The surface this binder covers is a helix and its neighboring loops on a response regulator transcription factor from Beijerinckia sp. L45. The helix mixes charged side chains with small and bulky nonpolar ones. The binder is a helical minibinder of 87 residues.

Target sequence: MVSVVLVEDDKAVREALRFSLAIEGFDILAYDSAEAFLRDDHALLSQCLVVDQQMPGMTGIDLVAALRKRECLIPSILITTWPRQALRMRAFQAGCRAILEKPLKGNVLSDCIHAAIREARSRPA

Starting binder: SNMDLEKFVKEVKRVADTLQVNDSYSVGIVAFALGLKEYLEHKSEGVTMEEVLELLKEAYEELAEYYGFEDAEEVFEELAEKFKALA

Backbone model:
């Protein structure tokens, strides 16, 4: 079973995404903030991070940058509503593997998670 | 009550808007996710899966009318089976 961290501050949105991923067979660890995730060392063993960009406090990009400073290379997928070019550049520079624009229809998120995990396993550490 | 149903439908619409989804399956995912949360939070207080499924059926019928879904019954049946498996 593939383990995924989900970071989303809106409780109802977080539960919707958790349910969507659970029915696809993922094992989900969900957090209501980037700070809450960073305090949980167990979550750093997960195979993929899905994080919303728009959060109070640390944004999704801030979280990925913080993980890279800690030498955590967890494949990271940013979800957002309006990814302008400047945001895309910042996300990739911070270390995001992918950026998915809402709406997340069909299997787009699950396919992206599987692709990110496959790519990470094929790269030398 | 109708008040609870109305609040539930309003919350589903809000979440769907945040995710920018409006198709029958995606809106159904939102509704069932919120329903599962209600069940898990309140089952120790006597709320049953069947009561939550009835709320979900009524709520999804309203959402189907609002969004114009033509496959609502099929989508509901599929998601209800997944809901029962996860609960």
């Amino acid at each position: 079973m593939v383990s995924v961290v989900l970071v989303e501050d809106d409780k109802a949105v977080r539960e919707a995404l958790r349910f969507s991923l659970a029915i696809e067979g993922f094992d989900i660890l969900a957090y209501d903030s980037a700070e809450a995730f960073l305090r949980d060392d167990h979550a750093l063993l997960s195979q993929c991070l899905v994080v919303d960009q728009q959060m109070p406090g640390m944004t999704g990009i801030d979280l990925v940058a913080a993980l890279r400073k800690r030498e955590c290379l967890i494949p990271s997928i940013l979800i957002t509503t309006w990814p302008r070019q400047a945001l895309r550049m910042r996300a990739f520079q911070a270390g995001c593997r992918a950026i998915l624009e809402k709406p997340l229809k069909g299997n787009v998120l699950s396919d992206c998670i599987h692709a990110a995990i496959r790519e990470a396993r094929s790269r030398p550490a | 009550s109708n008040m609870d149903l109305e609040k539930f439908v309003k919350e589903v619409k809000r979440v769907a808007d945040t995710l920018q989804v409006n198709d029958s399956y995606s809106v159904g995912i939102v509704a069932f996710a919120l329903g599962l949360k209600e069940y898990l939070e309140h089952k120790s207080e006597g709320v049953t899966m069947e009561e939550v499924l009835e709320l979900l059926k009524e709520a999804y019928e309203e959402l189907a009318e609002y969004y114009g879904f033509e496959d609502a019954e099929e989508v509901f049946e599929e998601l209800a089976e997944k809901f029962k498996a996860l609960a």

Every structure and outcome here is computed, not measured in an assay. Each mutant carries one or more swaps in the binder and is compared with the current lead, which at first is the starting design.

Leu19, in the binder's first helix, rests against target Val13 and Leu17. If we make Leu19→Lys, do we lose predicted affinity?

Prediction: Yes, affinity falls. The mutant has no reliable placement on the target, so its contacts are unknown. A charged side chain is probably a poor partner for two greasy ones.

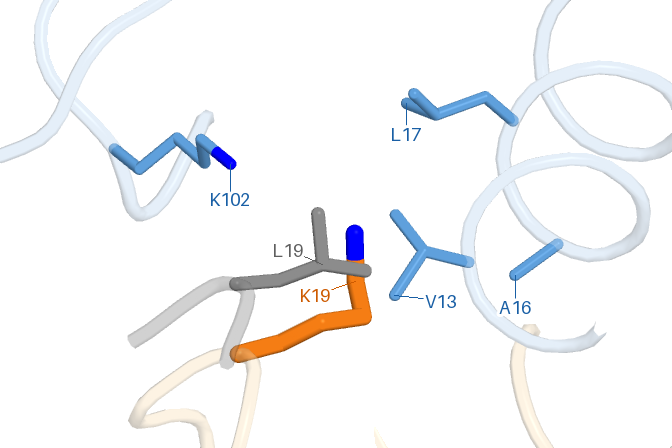
Leu19→Lys near target Val13, Ala16, Leu17 and Lys102, with the old side chain gray, the new one orange and the target's residues blue. In every panel, a dashed line is a polar contact in that particular model; only those that persist from model to model count as bonds in the text.

Arg14, in the same helix, forms a salt bridge with target Asp10. Is Arg14→Tyr expected to improve binding, or is it a liability?

Prediction: It's a liability. How the mutant sits is uncertain, but tyrosine has no positive charge to offer the aspartate, which likely accounts for the loss.

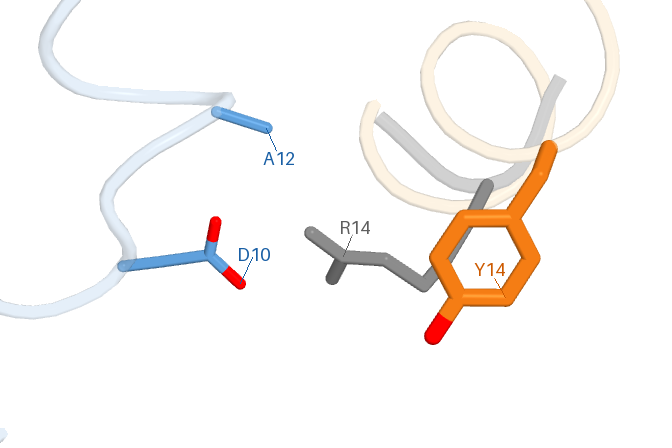
Arg14→Tyr near target Asp10 and Ala12.

Ala33, in the second helix, lies against target Ala16 and Phe19. Does Ala33→Met bring about stronger predicted binding than that of the current lead?

Prediction: No, binding weakens. No dependable arrangement emerges. Methionine is nonpolar like alanine but much longer, so lack of room is a plausible cause.

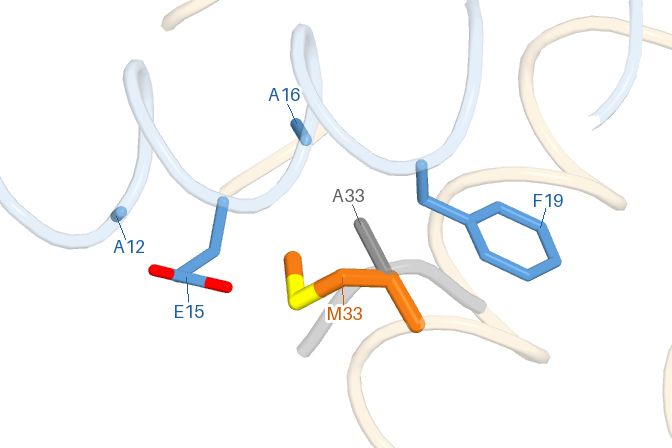
Ala33→Met near target Ala12, Glu15, Ala16 and Phe19.

Ile29, one turn earlier, contacts target Phe19 and Ser20. Does Ile29→Ala disrupt the binder's modelled association with the target?

Prediction: Yes, association is disrupted. The docking becomes uncertain. Alanine probably cannot fill the space that isoleucine occupies beside the aromatic ring.

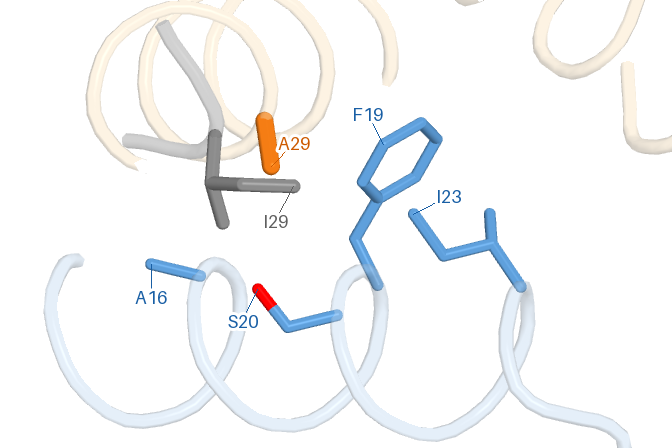
Ile29→Ala near target Ala16, Phe19, Ser20 and Ile23.

Binder Val15 touches target Ala12 and Val13, loop residue Gln20 touches target Pro103, Phe32 meets target Phe19, and Leu34 meets target Ala12. Can you tell whether Val15→Ile + Gln20→Thr + Phe32→Asn + Leu34→Arg damages the predicted interface?

Prediction: Yes, binding likely suffers, and the mutant finds no convincing position. Two nonpolar contacts are handed to polar or charged side chains, which may be the trouble, though no single swap can be blamed.

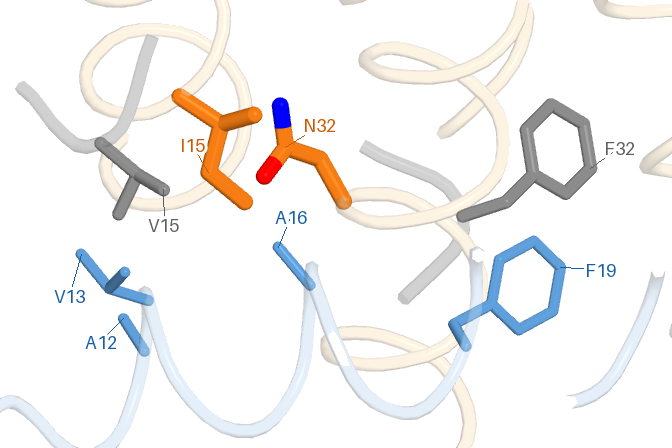
Val15→Ile and Phe32→Asn, with the mutant laid onto the earlier design's pose, near target Ala12, Val13, Ala16 and Phe19.

Take binder Gln20 alone, with its contact to target Pro103. Would you label Gln20→Gly a predicted gain, loss or neutral change for binding?

Prediction: Neutral. Glycine only grazes the proline, which suggests that the glutamine contributes little. The current lead stays.

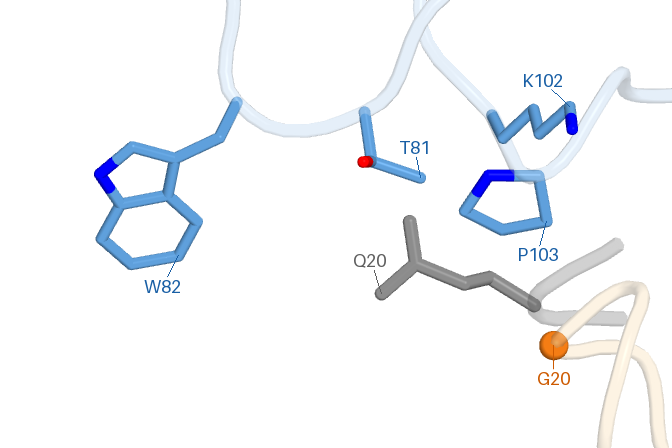
Gln20→Gly near target Thr81, Trp82, Lys102 and Pro103.

Return to binder Ala33, against target Ala16 and Phe19. If we make Ala33→Glu, do we lose predicted affinity?

Prediction: Yes, affinity falls, and the placement is again unreliable. Both methionine and glutamate do worse here, pointing to size as the shared problem. A negative charge near target Glu15 may add to it.

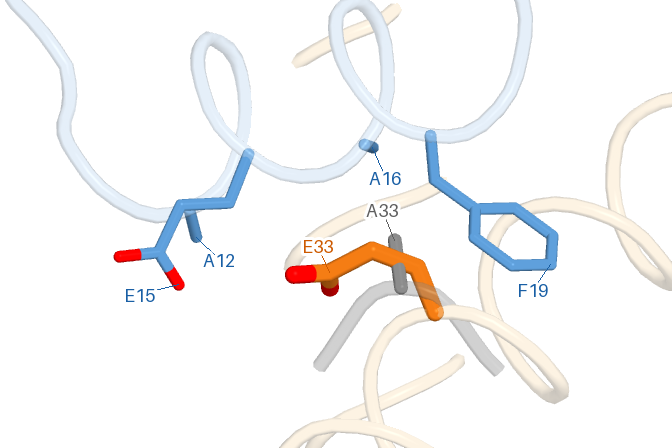
Ala33→Glu near target Ala12, Glu15, Ala16 and Phe19.

Lys37, in the second helix, touches target Lys11 and Glu15, bringing it close to one like charge and one opposite charge. Is Lys37→Asp expected to improve binding, or is it a liability?

Prediction: It improves binding, and this mutant becomes the current lead. Asp37 forms a salt bridge with target Lys11. It also sits against the like-charged target Glu15, but turning repulsion from the lysine into attraction apparently outweighs that cost.

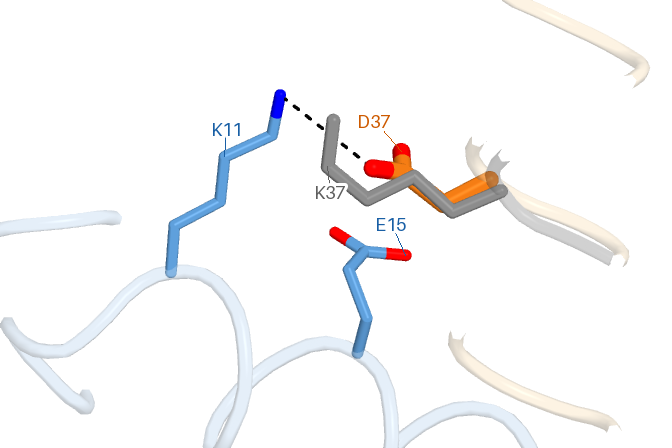
Lys37→Asp near target Lys11 and Glu15.

Binder Asp37 and Glu41 both pair with target Lys11, while Phe32 meets target Phe19 and Glu11 brushes target Ala12. Does Glu11→Asn + Phe32→Gly + Asp37→Ser + Glu41→Leu bring about stronger predicted binding than that of the current lead?

Prediction: No, binding weakens sharply, with no trustworthy structure for the complex. Removing both acidic partners of the lysine along with an aromatic contact is a likely cause, but the shares cannot be separated.

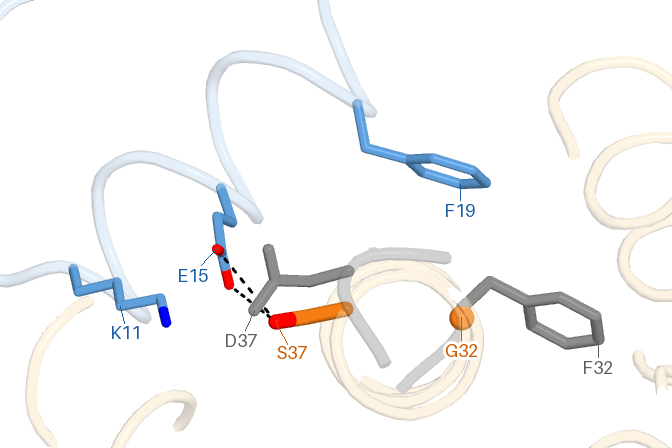
Asp37→Ser and Phe32→Gly near target Lys11, Glu15 and Phe19.

Binder Ala33 still faces target Ala16 and Phe19. Does Ala33→Gly disrupt the modelled association?

Prediction: No, association is strongly promoted, and this mutant becomes the current lead. Gly33 makes only glancing contact with target Glu15, Ala16 and Phe19, while binder Val30 now reaches target Ala16. Glycine usually costs a helix some stability, but here losing the methyl group seems to let the helices nestle together. That reading also fits the losses with both larger residues.

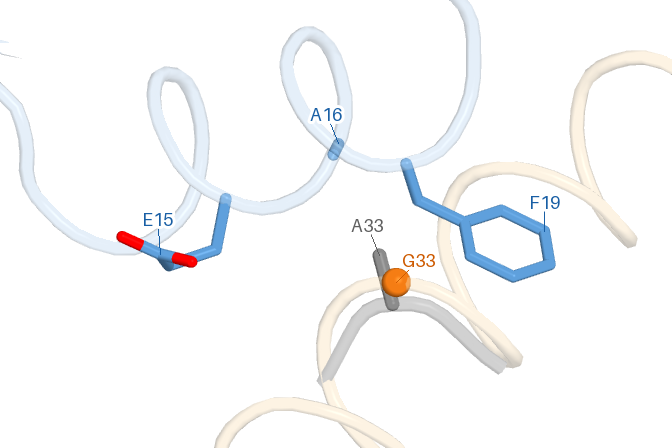
Ala33→Gly near target Glu15, Ala16 and Phe19.

Leu55, in the third helix, has no lasting contact with the target. Can you tell whether Leu55→Phe damages the predicted interface?

Prediction: No, binding likely holds. Phenylalanine also stays off the target, consistent with the lack of effect. The swap is not kept.

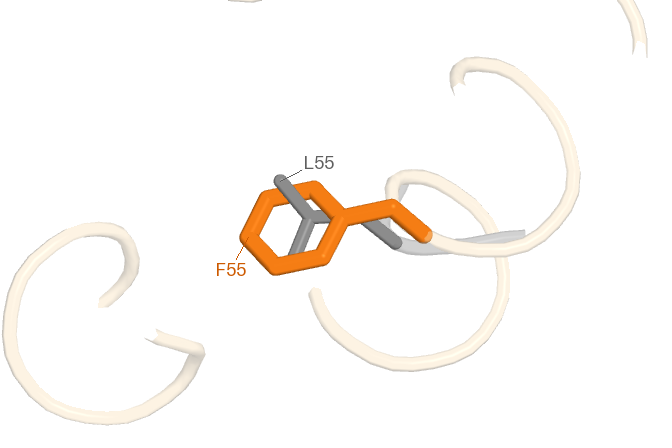
Leu55→Phe, with no target residue close enough to be drawn.

In the current lead, binder Gln20 touches target Lys102 as well as Pro103. In this setting, would you label Gln20→Gly a predicted gain, loss or neutral change?

Prediction: Neutral. Only a faint contact with the proline remains, so merely lying against the lysine seems worth little. Gln20 stays.

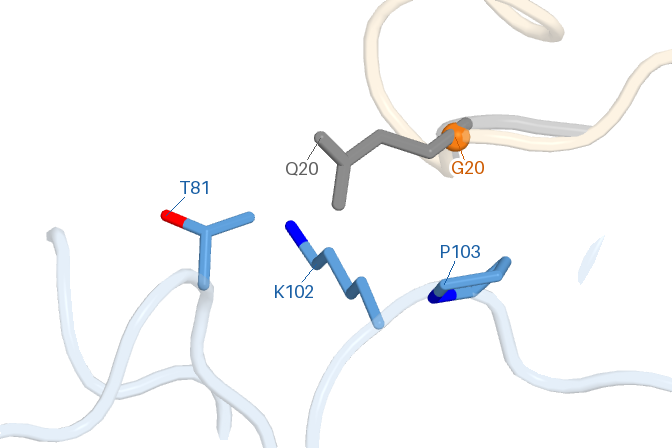
Gln20→Gly near target Thr81, Lys102 and Pro103.

Binder Gln20 lies against target Lys102 and Pro103, and Phe32 against target Phe19; Met49 and Glu54, in the third helix, have no stable target contact. If we make Gln20→Asp + Phe32→Val + Met49→Leu + Glu54→Lys, do we lose predicted affinity?

Prediction: No, we gain it, and all four swaps enter the current lead. Asp20 forms a salt bridge with target Lys102, Val32 still meets target Phe19, and Leu49 and Lys54 remain off the interface. Binder Leu19 and Val21 now contact target Leu104, and Ser26 hydrogen-bonds to its backbone, although Leu86 loses touch with target Ile23. A better grip on the target loop may explain the gain, but this mutant alone cannot credit any one swap.

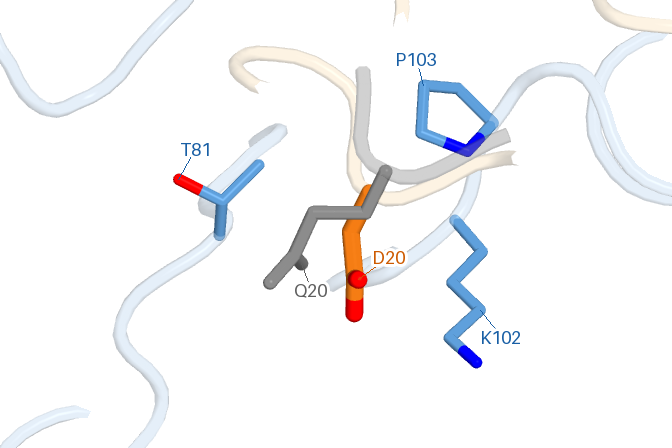
Gln20→Asp near target Thr81, Lys102 and Pro103.

Binder Asp20 now pairs with target Lys102. Is Asp20→Gly expected to improve binding, or is it a liability?

Prediction: It's a liability. Glycine just skims target Pro103. The salt bridge disappears, as do the contacts of binder Leu19, Val21 and Ser26 with target Leu104, while Ile29 picks up target Ile23. Since glycine can replace glutamine here but not aspartate, the charge probably matters, perhaps by holding the two loops together. Asp20 stays.

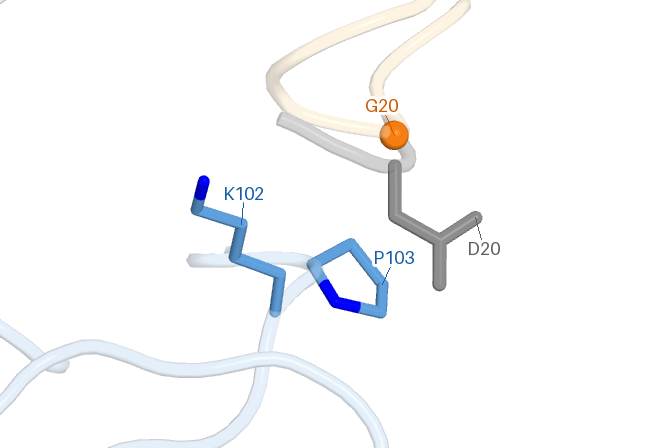
Asp20→Gly near target Lys102 and Pro103.

Besides the Asp20 bridge to target Lys102, the binder has Ser26 bonded to the backbone of target Leu104, and Ile29 against target Phe19, Ser20 and Leu104. Binder Glu6 has no regular partner on the target. Does Glu6→Lys + Asp20→Gly + Ser26→Gln + Ile29→Gly bring about stronger predicted binding than that of the current lead?

Prediction: No, binding weakens greatly. The bridge is gone, Gly29 hardly reaches target Phe19, and Gln26 bonds to the backbone of target Gly106 instead. Binder Leu19 and Val21 lose their nonpolar contact with target Leu104, though Leu19 gains a backbone hydrogen bond to it. The earlier single swaps make positions 20 and 29 the likeliest contributors.

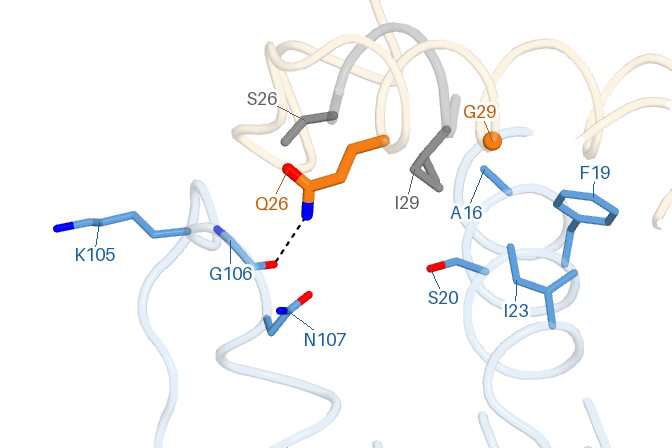
Ile29→Gly and Ser26→Gln near target residues including Phe19, Ser20, Ile23 and Gly106.

Phe83, in the fourth helix, only brushes target Phe19. Does Phe83→His disrupt the modelled association?

Prediction: No, association is essentially unaffected. Histidine makes an equally light contact, suggesting that this peripheral spot tolerates a more polar ring. The current lead is unchanged.

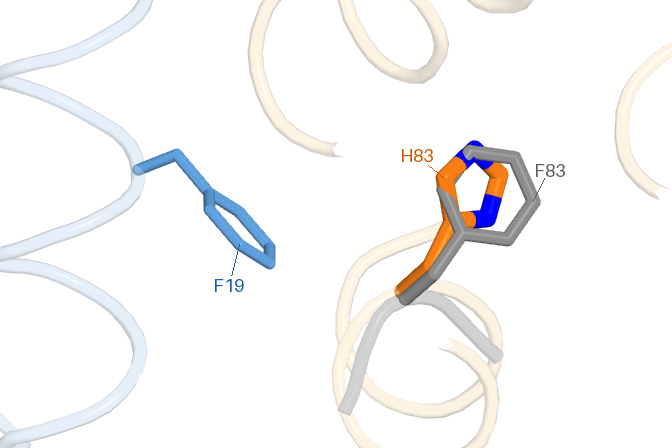
Phe83→His near target Phe19.

Next door, binder Lys82 leans on target Ile23. Can you tell whether Lys82→Arg damages the predicted interface?

Prediction: No, binding likely holds. Arginine keeps that contact, reaches target Phe19 and hydrogen-bonds to the backbone of target Ile23. The added contacts do not explain why there is no gain, and Lys82 stays.

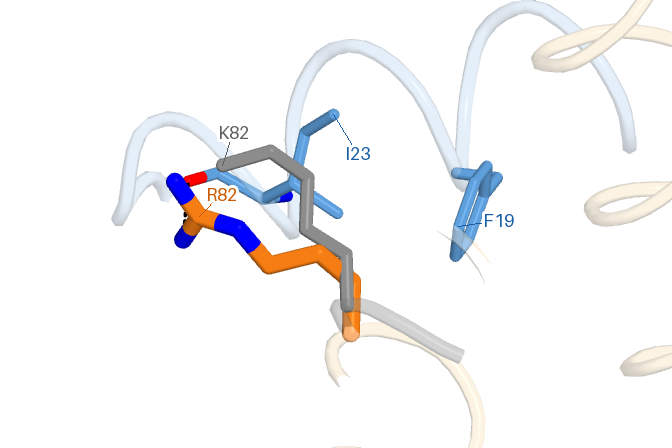
Lys82→Arg near target Phe19 and Ile23.

Binder Ser26 bonds to the backbone of target Leu104, Val32 and Leu36 touch target Phe19, and Glu41 pairs with target Lys11. Would you label Ser26→Trp + Val32→Ile + Leu36→Trp + Glu41→Tyr a predicted gain, loss or neutral change?

Prediction: Loss, and a large one. Trp26 lies against target Ser20 and Leu104 without the hydrogen bond, Ile32 still meets target Phe19, and neither Trp36 nor Tyr41 holds a target contact. The bridge from binder Asp20 to target Lys102 also breaks. The added bulk seems to cost specific interactions, though no swap is isolated.

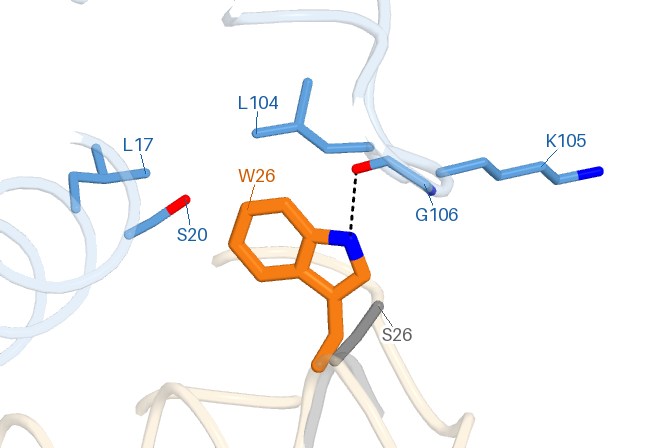
Ser26→Trp near target Leu17, Ser20, Leu104, Lys105 and Gly106.

The best design overall carries Gln20→Asp + Phe32→Val + Ala33→Gly + Lys37→Asp + Met49→Leu + Glu54→Lys. It is predicted to bind far better than the starting design, with a confidently modelled interface.

Final binder: SNMDLEKFVKEVKRVADTLDVNDSYSVGIVAVGLGLDEYLEHKSEGVTLEEVLKLLKEAYEELAEYYGFEDAEEVFEELAEKFKALA

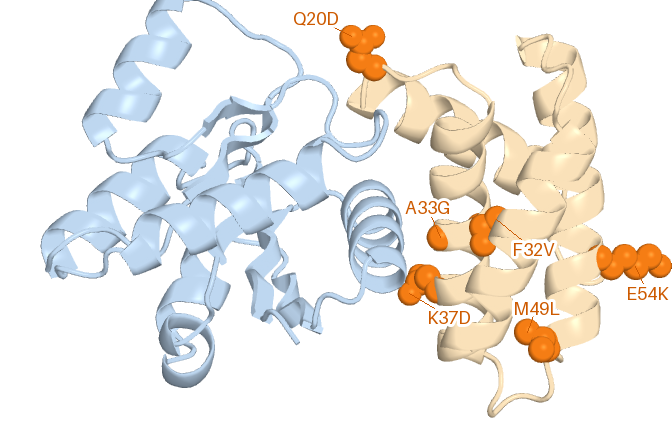
The whole final complex, with the target pale blue, the binder pale orange and the side chains that differ from the start as orange spheres.

The predictions favor a close, nonpolar fit along the target helix. Binder position 33, opposite target Ala16 and Phe19, does best as glycine. Around it, side chains need enough nonpolar bulk to make contact: leucine at 19 for target Val13 and Leu104, and isoleucine at 29 for target Phe19, Ser20 and Leu104. Binder Val15, Val30, Val32, Leu34, Leu36 and Leu86 complete this surface, though none is tested alone.

Around that core, the predictions favor opposite charges: binder Arg14 for target Asp10, Asp37 for target Lys11 with Glu41 alongside, and Asp20 for target Lys102. The last pairing comes with a hold on target Leu104, including the backbone hydrogen bond from binder Ser26.

They disfavor long side chains at binder position 33, shrinking Ile29, lysine at 19 or 37, and removing the charges at 14 or 20. Loading the interface with several large aromatics at once also fares badly, while the swaps tried at 55, 82 and 83 make little difference to predicted binding.